# Editing a minibinder against an IPExxxVDY family protein

The target is an IPExxxVDY family protein from Capnocytophaga.

Target sequence: MALLKLNKNELINYQLIGIETPLPDYKLAYKLNQKLHIQLAKHKDYEPLIATNHQYHSYYTWQDPATDLKWHCISNKMLIEGTPNQLFGIEYLIDKYKTIDYFLKIDTLDTDLCNANTIMQQLMPLKCKIIDPNKLNLKHNYIFQEC

Starting binder sequence: SEEEDKELKEELVFLILWYLRDILNKKQRRELLKALKTLSKEELKEIAEELPDESPKDVLKSIAKKVAKKEGYGEEAEEILKIIESVEEEEEEQ

Predicted starting complex, target first:
């Protein structure tokens, strides 16, 4: 049935890089701006649709006026009250990627306009990896489409 | 298995939500998510099958009807009816 085959062009229209760093959000945003020549600025914290109470992730964004390309930097981890087995708990935006601290999302599939592999090289020595949105489930893709 | 059923339900919920996204604001999408979570896998499949052939408003009416039949979820059904009313008002203003 055609309903079981989602049209990925409508859902998957972005590139995604996962970043592992101990840097706080504002220092990472500054570093990204310098290395990539972009202007990420603090936005209202991102609350995913699926959030339980009080789930807010730091969010930086910028739309390039020359190209209309939109950039997003979203924290993966939010500290919460500890569980019985931990001093404190962690709420993840995407729980599949627990080692990732931030997602850099770029709203284009056009690799001539923006190429995730080139971005990763520019970000060295930051520890980064490309995340293929086609390998995410619909819930996770929806989270990134909402921002 | 029980895990496979939960995964399928979740996929159906987000498929429906994705299909209807353009006519809803964020608050309305949150209310729709709550309502869809009250439905069974079979009910969600029925709604998903409507997506290619029915208008978004008619799909919302189908969702409201199914949610209203569930005991204890009248509030969720009423929120969907409010969404439908809001969509109809926007159509008339345009």
């Amino acid at each position: 049935m055609a309903l079981l085959k989602l049209n990925k062009n409508e859902l998957i229209n972005y590139q995604l890089i996962g970043i592992e760093t101990p840097l706080p959000d504002y220092k990472l945003a500054y570093k990204l701006n310098q290395k990539l020549h972009i202007q990420l600025a603090k936005h209202k914290d991102y609350e995913p649709l699926i959030a339980t109470n009080h789930q807010y992730h730091s969010y930086y964004t910028w739309q390039d006026p020359a190209t209309d390309l939109k950039w997003h930097c979203i924290s993966n981890k939010m500290l919460i009250e500890g569980t019985p087995n931990q001093l404190f708990g962690i709420e993840y935006l995407i729980d599949k990627y627990k080692t990732i601290d931030y997602f850099l999302k770029i709203d284009t599939l056009d690799t001539d306009l923006c190429n995730a592999n080139t971005i990763m090289q520019q970000l060295m020595p930051l520890k980064c990896k490309i995340i293929d949105p086609n390998k995410l489930n619909l819930k996770h893709n929806y989270i990134f489409q909402e921002c | 298995s029980e895990e496979e059923d939960k995964e399928l339900k979740e996929e159906l919920v987000f498929l429906i939500l994705w299909y209807l996204r353009d006519i809803l604001n964020k608050k309305q999408r949150r209310e729709l998510l709550k309502a869809l979570k009250t439905l069974s896998k079979e009910e969600l499949k029925e709604i998903a099958e409507e997506l290619p052939d029915e208008s978004p408003k008619d799909v919302l009416k189908s969702i409201a009807k199914k949610v209203a039949k569930k005991e204890g979820y009248g509030e969720e059904a009423e929120e969907i009816l409010k969404i439908i009313e809001s969509v109809e008002e926007e159509e008339e203003e345009q």

All structures and binding effects described here are computed, not measured.

## Glu10 to Gln, Leu17 to Phe, Arg30 to Trp

On the binder's first helix, Glu10 forms a salt bridge with target Lys139, and Leu17 rests against target Tyr142. On its second, Arg30 hydrogen-bonds to the backbone of target Leu49. Bearing these substitutions, the binder is predicted to bind far less strongly than the start, which remains the running best. The mutant cannot be placed reliably, so the cause is unclear, although glutamine lacks the charge for a salt bridge.

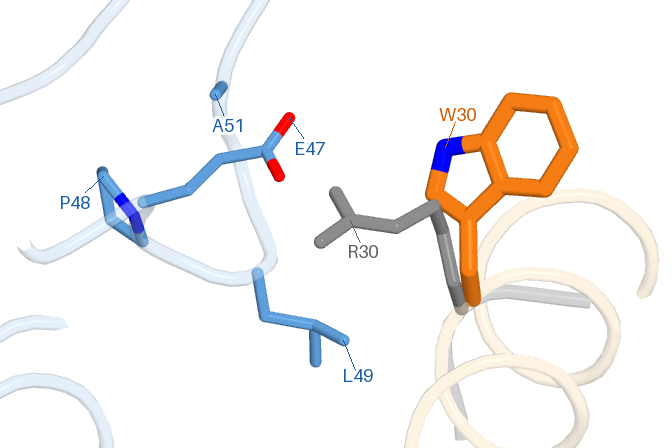
Arg30 to Trp, overlaid on the earlier pose near target Glu47, Pro48 and Leu49, with the old side chain gray, the new orange and target residues blue. Throughout, dashed lines are the polar contacts of just the one model drawn; the discussion ignores those that don't recur across predictions.

## Glu10 to Gly, Glu11 to Asp, Leu17 to Pro

Binder Glu11 lies against target Leu138 and hydrogen-bonds to its backbone; Glu10 and Leu17 meet target Lys139 and Tyr142. Set against the running best, this mutant is a far weaker predicted binder. No dependable pose emerges. Glycine and proline both tend to destabilize helices, which may contribute.

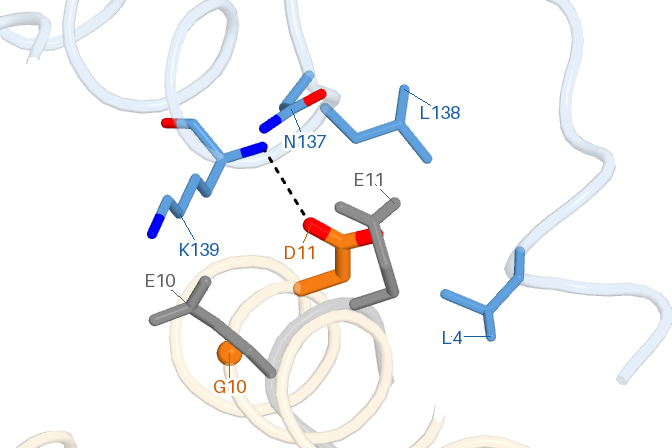
Glu11 to Asp and Glu10 to Gly, near target Asn137, Leu138 and Lys139.

## Leu17 to Phe, Leu33 to Val, Glu49 to Asn

Binder Leu17 contacts target Tyr142, Leu33 sits against target Leu49 and Ile50, and Glu49, on the third helix, grazes target Leu3. In silico, these edits should sharply lower affinity. The complex is too uncertain for its contacts to explain why.

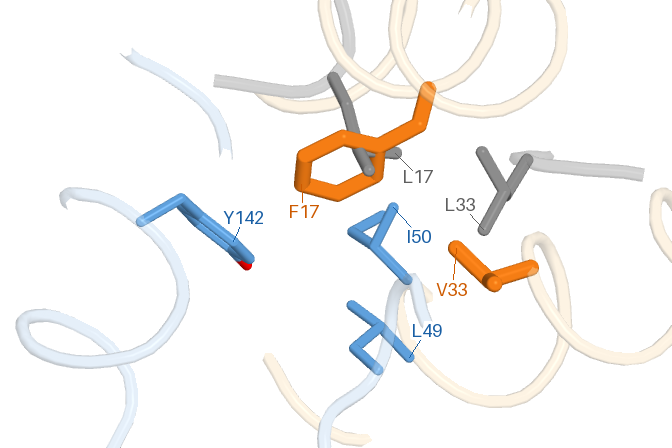
Leu17 to Phe and Leu33 to Val, with target Leu49, Ile50 and Tyr142.

## Trp18 to Leu, Lys45 to Ala

Trp18, on the binder's first helix, touches the target's Glu10, Leu11, Tyr142 and Gln145; Lys45, on the third, has no stable partner. With both substitutions, the binder is predicted to bind far more strongly and becomes the running best.

Leu18 keeps target Leu11, Tyr142 and Gln145 and trades Glu10 for Leu138, while Ala45 grazes target Met1. The binder shifts, bringing its Leu15, Tyr19 and Arg21 against target Leu138, Leu11 and Gln145, respectively, while Leu33 leaves target Ile50. The smaller leucine plausibly lets the first helix seat better, although neither edit is tested alone.

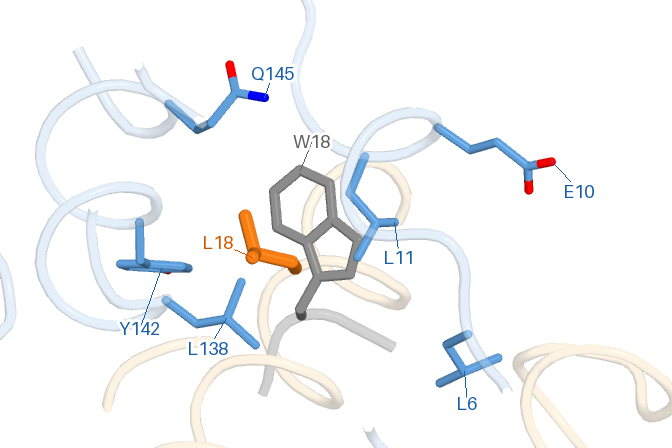
Trp18 to Leu, among target Leu11, Leu138, Tyr142 and Gln145.

## Glu10 to Ala, Leu12 to Phe, Glu49 to Lys

Binder Glu10 pairs with target Lys139, Leu12 brushes target Ala2, and Glu49 has no lasting contact. Against the running best, the mutant is modelled as a much weaker binder. None of the new residues engages steadily, and binder Leu18 and Tyr19 lose target Leu138 and Leu11. The missing salt bridge may help loosen the helix.

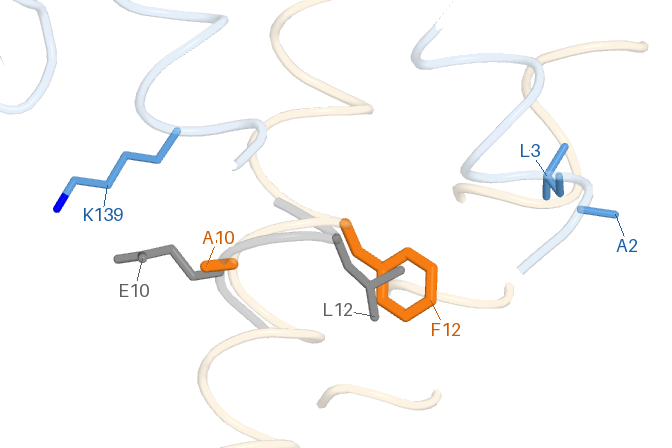
Leu12 to Phe and Glu10 to Ala, with target Ala2, Leu3 and Lys139.

## Leu8 to Ile, Glu11 to Gly, Leu15 to Gly

Binder Leu8 has no steady partner, but Glu11 engages target Asn137 and Leu138, and Leu15 meets target Leu6 and Leu138. Computationally, these edits should greatly reduce affinity. Ile8 stays unengaged and the glycines only skim the target, suggesting a cost in packing, hydrogen bonding and perhaps helix stability.

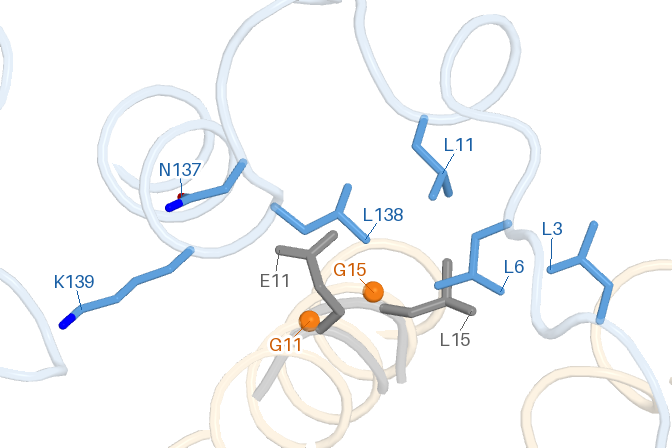
Glu11 to Gly and Leu15 to Gly, near target Leu6, Asn137 and Leu138.

## Leu8 to Asn, Leu12 to Met, Leu33 to Met

Of these binder leucines, Leu8 is unengaged, Leu12 grazes target Ala2, and Leu33 contacts target Leu49. Carrying the substitutions, the binder is expected to bind less strongly. Met12 reaches target Leu3 and Met33 retains target Leu49, so the contacts do not explain the decline.

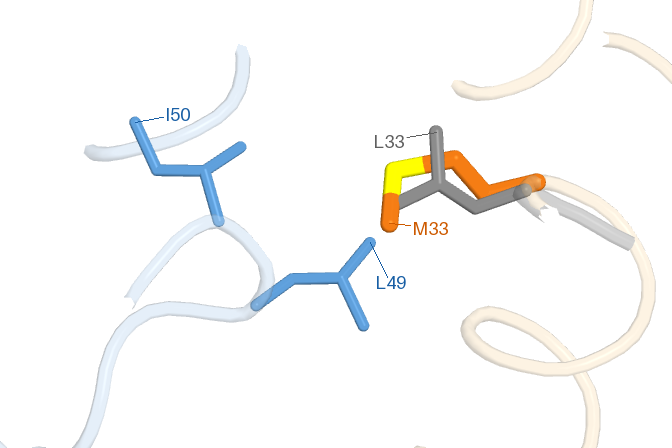
Leu33 to Met, beside target Leu49 and Ile50.

## Glu11 to Pro, Phe14 to Met, Leu17 to Val

Binder Phe14 nestles among target Ile50, Leu138, Lys139 and Tyr142, flanked by Glu11 at target Leu138 and Leu17 at target Tyr142. Beside the running best, this mutant is a far weaker predicted binder. Its placement is unreliable; proline and branched valine may disturb the helix.

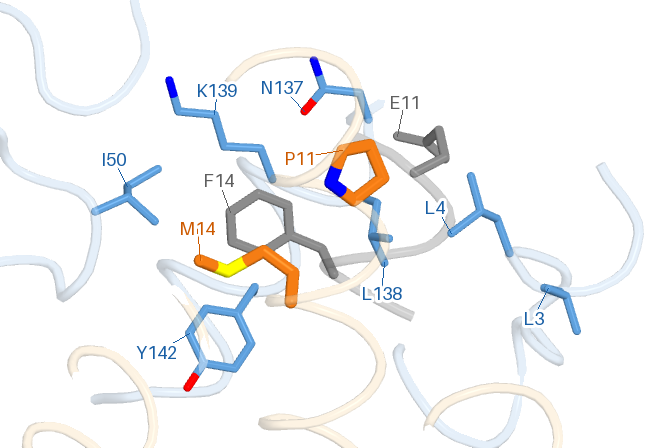
Phe14 to Met and Glu11 to Pro, with target Ile50, Leu138, Lys139 and Tyr142.

## Glu11 to Asn, Phe14 to Ala

Binder Glu11 bonds to the backbone of target Leu138, next to the patch that Phe14 covers. In silico, replacing both should lower affinity greatly. Asn11 bonds instead to the backbone of target Lys139, and Ala14 reaches only target Leu138. Binder Leu18, Tyr19 and Lys26 also lose contacts. Alanine is probably too small to replace the ring, though the edits are not separated.

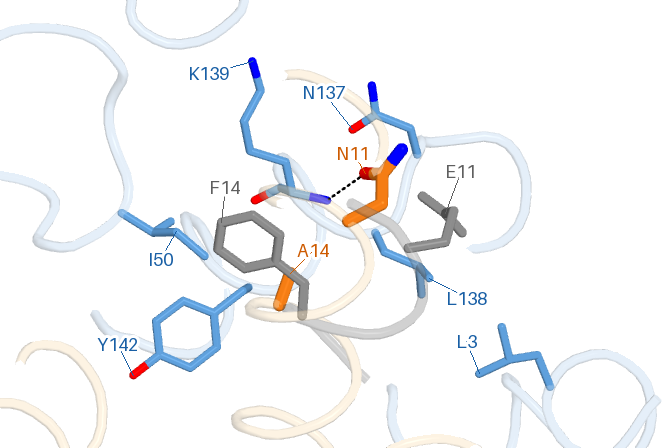
Phe14 to Ala and Glu11 to Asn, near target Ile50, Leu138, Lys139 and Tyr142.

## Phe14 to Thr, Arg21 to Phe, Leu33 to Tyr

Binder Phe14 spans the patch around target Leu138, Arg21 touches target Gln145, and Leu33 meets target Leu49. Bearing these substitutions, the binder is predicted to bind less strongly. In a shifted pose, Phe21 contacts target Tyr142, Gln145 and Glu146, and Tyr33 adds target Ile50. However, Thr14 loses target Lys139, Glu11 its backbone hydrogen bond, and Leu18 target Gln145. The losses apparently outweigh the gains.

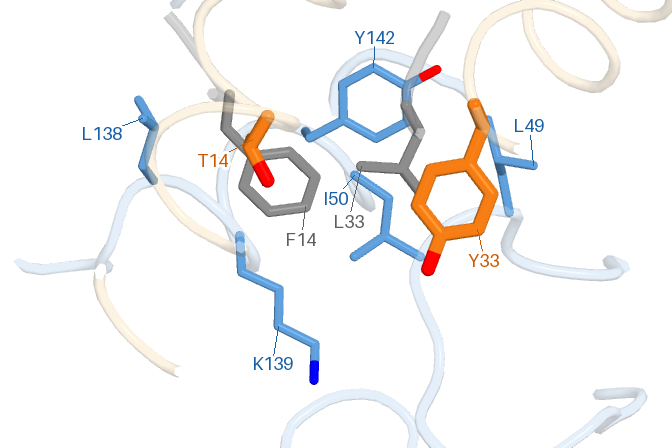
Phe14 to Thr and Leu33 to Tyr, with target Leu49, Ile50, Leu138 and Tyr142.

## Glu11 to Met, Phe14 to Gln, Leu17 to Val

These binder residues line one helix face, opposite target Leu138, Lys139 and Tyr142. Relative to the running best, the mutant is computed to be a much weaker binder. No trustworthy pose results, but methionine cannot reproduce glutamate's hydrogen bonding, and polar glutamine may suit the hydrophobic patch poorly.

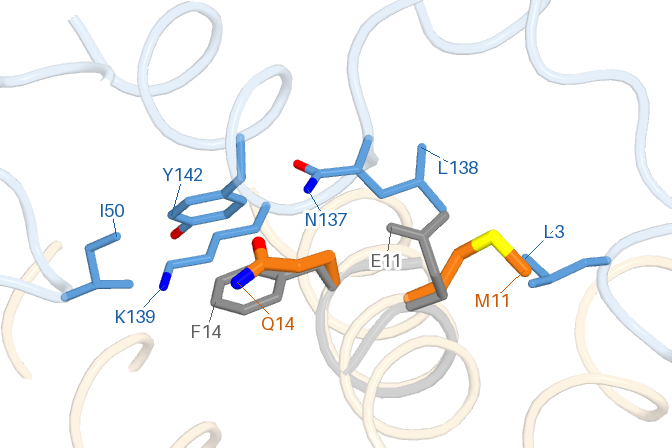
Phe14 to Gln and Glu11 to Met, overlaid on the earlier pose near target Leu138, Lys139 and Tyr142.

## Leu15 to Tyr, Arg21 to Phe, Lys26 to Arg

Binder Leu15 contacts target Leu6 and Leu138, and Arg21 target Gln145. Lys26, on the second helix, touches target Leu49 and bonds to the backbone of target Glu47. In the model, these edits should raise affinity, and the mutant becomes the running best.

Tyr15 adds target Leu11 and a hydrogen bond to the backbone of target Asn7. Phe21 covers target Tyr142, Gln145 and Glu146, while Arg26 leans on target Glu47 and forms a salt bridge with Glu146. Binder Arg29 settles against target Tyr142, though Phe14 loses target Ile50. Broader aromatic packing and the new charge pair may both help. Phe21 also appears in a weaker mutant lacking Phe14, suggesting that its companion edits matter.

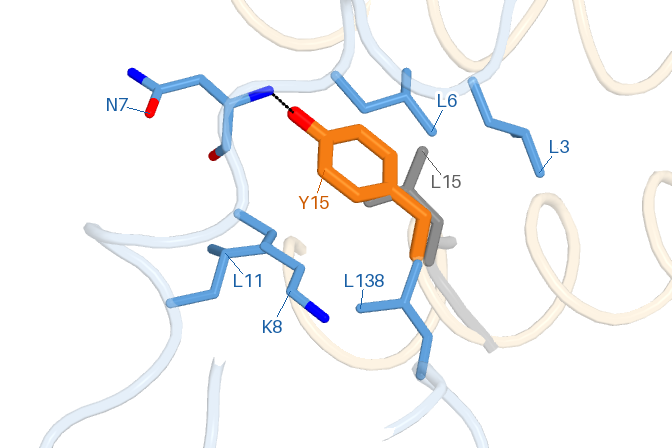
Leu15 to Tyr, among target Leu6, Asn7, Leu11 and Leu138.

## Phe14 to Ile, Lys34 to Glu, Glu91 to Met

Binder Phe14 now contacts target Leu138, Lys139 and Tyr142; Lys34 and Glu91 have no stable target partners. So edited, the binder is expected to bind less strongly. The pose moves, Ile14 trades target Tyr142 for Ile50, Glu11 loses its backbone hydrogen bond, and Tyr15 leaves target Leu11. Since Glu34 and Met91 remain unengaged, loss of the ring is a plausible but unproven cause.

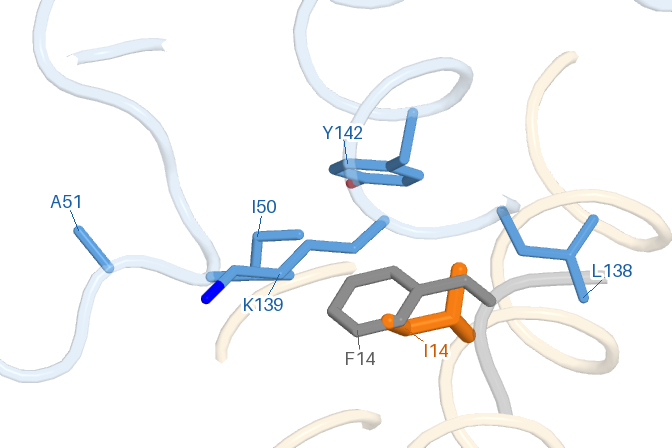
Phe14 to Ile, with target Ile50, Leu138, Lys139 and Tyr142.

## Glu11 to Lys, Phe21 to Ile, Leu33 to Ile

Binder Glu11 engages target Asn137 and Leu138, Phe21 covers target Tyr142, Gln145 and Glu146, and Leu33 now meets target Ile50. Set against the running best, the mutant is a far weaker predicted binder. In its altered pose, Lys11 disengages, Ile21 retains only target Tyr142, and Ile33 moves to target Leu49. Binder Arg29 also releases target Tyr142. Reduced packing and repulsion near target Lys139 may both contribute.

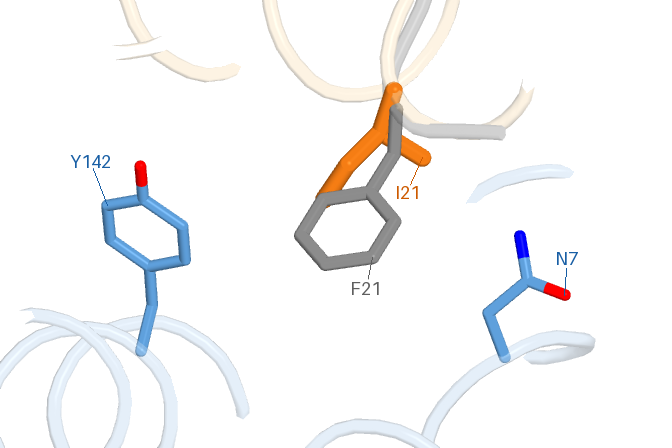
Phe21 to Ile near target Asn7 and Tyr142, with the old binder overlaid on the new pose.

## Glu11 to Asn, Phe14 to Ala, alongside Tyr15, Phe21 and Arg26

This pair recurs in the newer background, where binder Glu11 still bonds to target Leu138 and Phe14 meets target Leu138, Lys139 and Tyr142. In silico, it should lower affinity. Asn11 bonds to the backbones of target Leu138 and Lys139, and binder Glu7 to target Asn137. However, Ala14 keeps only target Leu138, which Leu18 loses, and Arg29 leaves target Tyr142. The added hydrogen bonds seem unable to replace the lost packing.

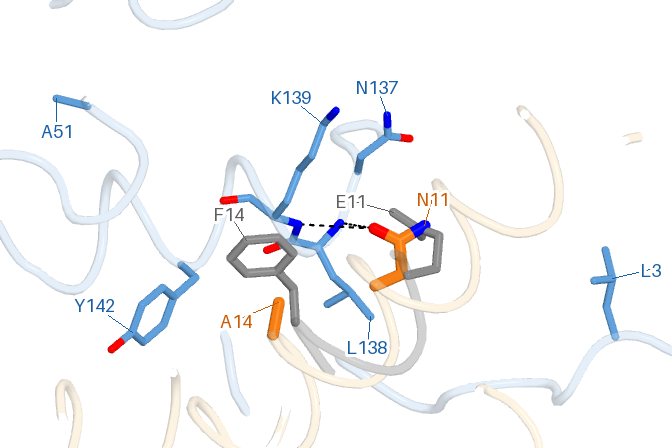
Glu11 to Asn and Phe14 to Ala, beside target Asn137, Leu138, Lys139 and Tyr142.

## Leu12 to Met, Arg30 to Tyr, Glu49 to Gln

Here binder Leu12 contacts target Leu6, Arg30 rests on target Ile50, and Glu49 is unengaged. Bearing these substitutions, the binder is predicted to bind more strongly and becomes the running best. Met12 lies against target Leu4, which Gln49 brushes; Tyr30 meets target Leu49, and Phe14 regains target Ile50. Flexible methionine and an aromatic ring may suit these hydrophobic loops, although Met12 also occurs in an earlier, weaker mutant.

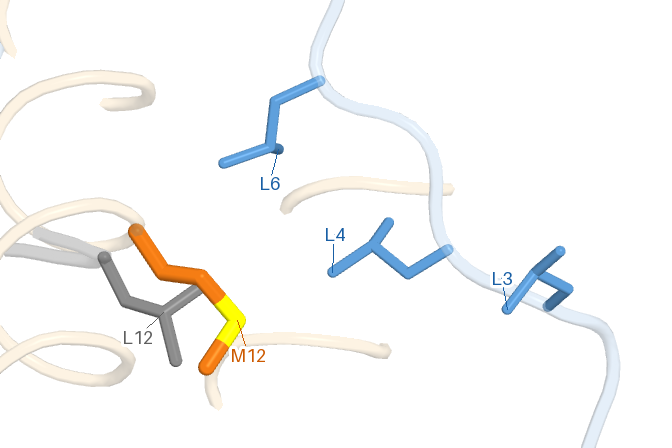
Leu12 to Met, near target Leu3, Leu4 and Leu6.

## Tyr19 to Asp, Arg26 to Lys, Tyr30 to Trp

Binder Tyr19 grazes target Leu11, Arg26 engages target Glu47, Leu49 and Glu146, and Tyr30 contacts target Leu49. Compared with the running best, this mutant is modelled as a far weaker binder. Without a reliable pose the cause stays open, though tryptophan may be too bulky here.

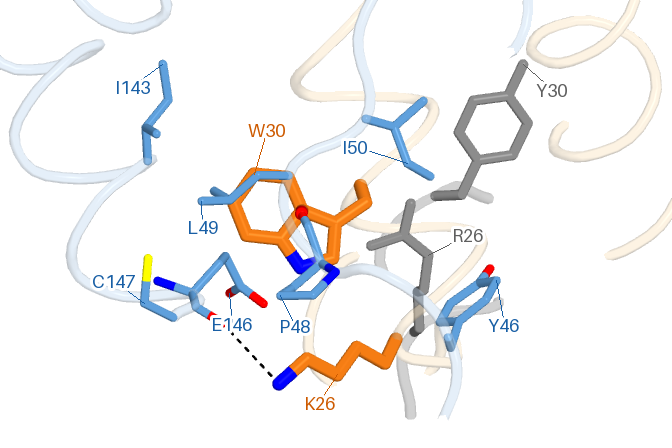
Arg26 to Lys and Tyr30 to Trp, with target Leu49, Ile50 and Glu146.

## Met12 to Phe, Arg26 to Ala, Arg29 to Phe

Binder Met12 touches target Leu4, Arg26 links target Glu47 and Glu146, and Arg29 hydrogen-bonds to target Tyr142. Computationally, these edits should sharply reduce affinity. The mutant cannot be positioned with confidence; losing both arginines' polar interactions is a plausible reason.

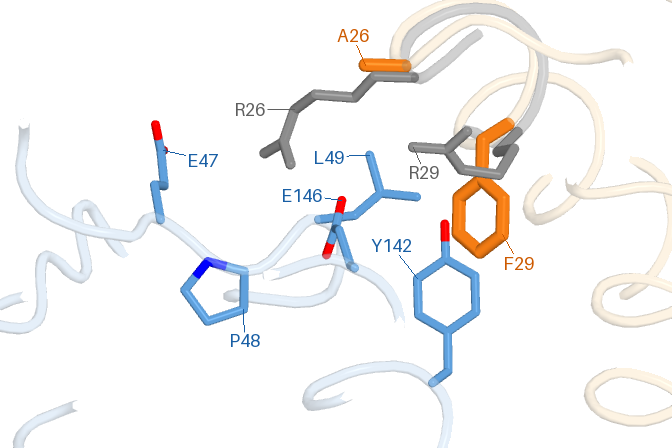
Arg26 to Ala and Arg29 to Phe, overlaid on the earlier pose near target Glu47, Tyr142 and Glu146.

## The final design and the target's preferences

The overall best carries Leu12 to Met, Leu15 to Tyr, Trp18 to Leu, Arg21 to Phe, Lys26 to Arg, Arg30 to Tyr, Lys45 to Ala and Glu49 to Gln. Its interface is confidently modelled, and it is predicted to bind far more strongly than the start.

Final binder sequence: SEEEDKELKEEMVFYILLYLFDILNRKQRYELLKALKTLSKEELAEIAQELPDESPKDVLKSIAKKVAKKEGYGEEAEEILKIIESVEEEEEEQ

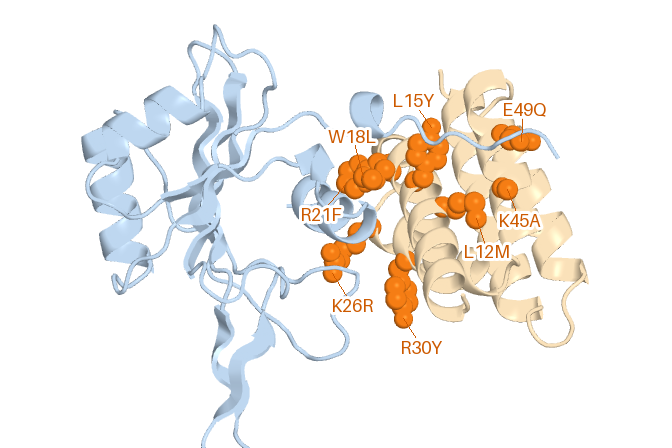
The final complex, with the target pale blue, the binder pale orange and side chains that differ from the start as orange spheres.

The predictions favor a hydrophobic first-helix face laid along target Leu138, Tyr142 and Gln145, with aromatic rings at binder positions 14, 15 and 21 and leucines at 17 and 18. Around this core they favor polar anchors: binder Glu10 beside target Lys139, Glu11 at the backbone of target Leu138, Arg26 between the target's Glu47 backbone and Glu146, and Arg29 on target Tyr142. Binder Met12 and Tyr30 extend the packing to target loop residues Leu4 and Leu49.

Because the edits come in groups, each single-position preference is an inference. On that basis, the predictions argue against replacing binder Glu10, Glu11, Phe14 or Leu17, placing glycine or proline in the first helix, removing the anchoring arginines, or using side chains as bulky as phenylalanine at 12 and tryptophan at 18 or 30.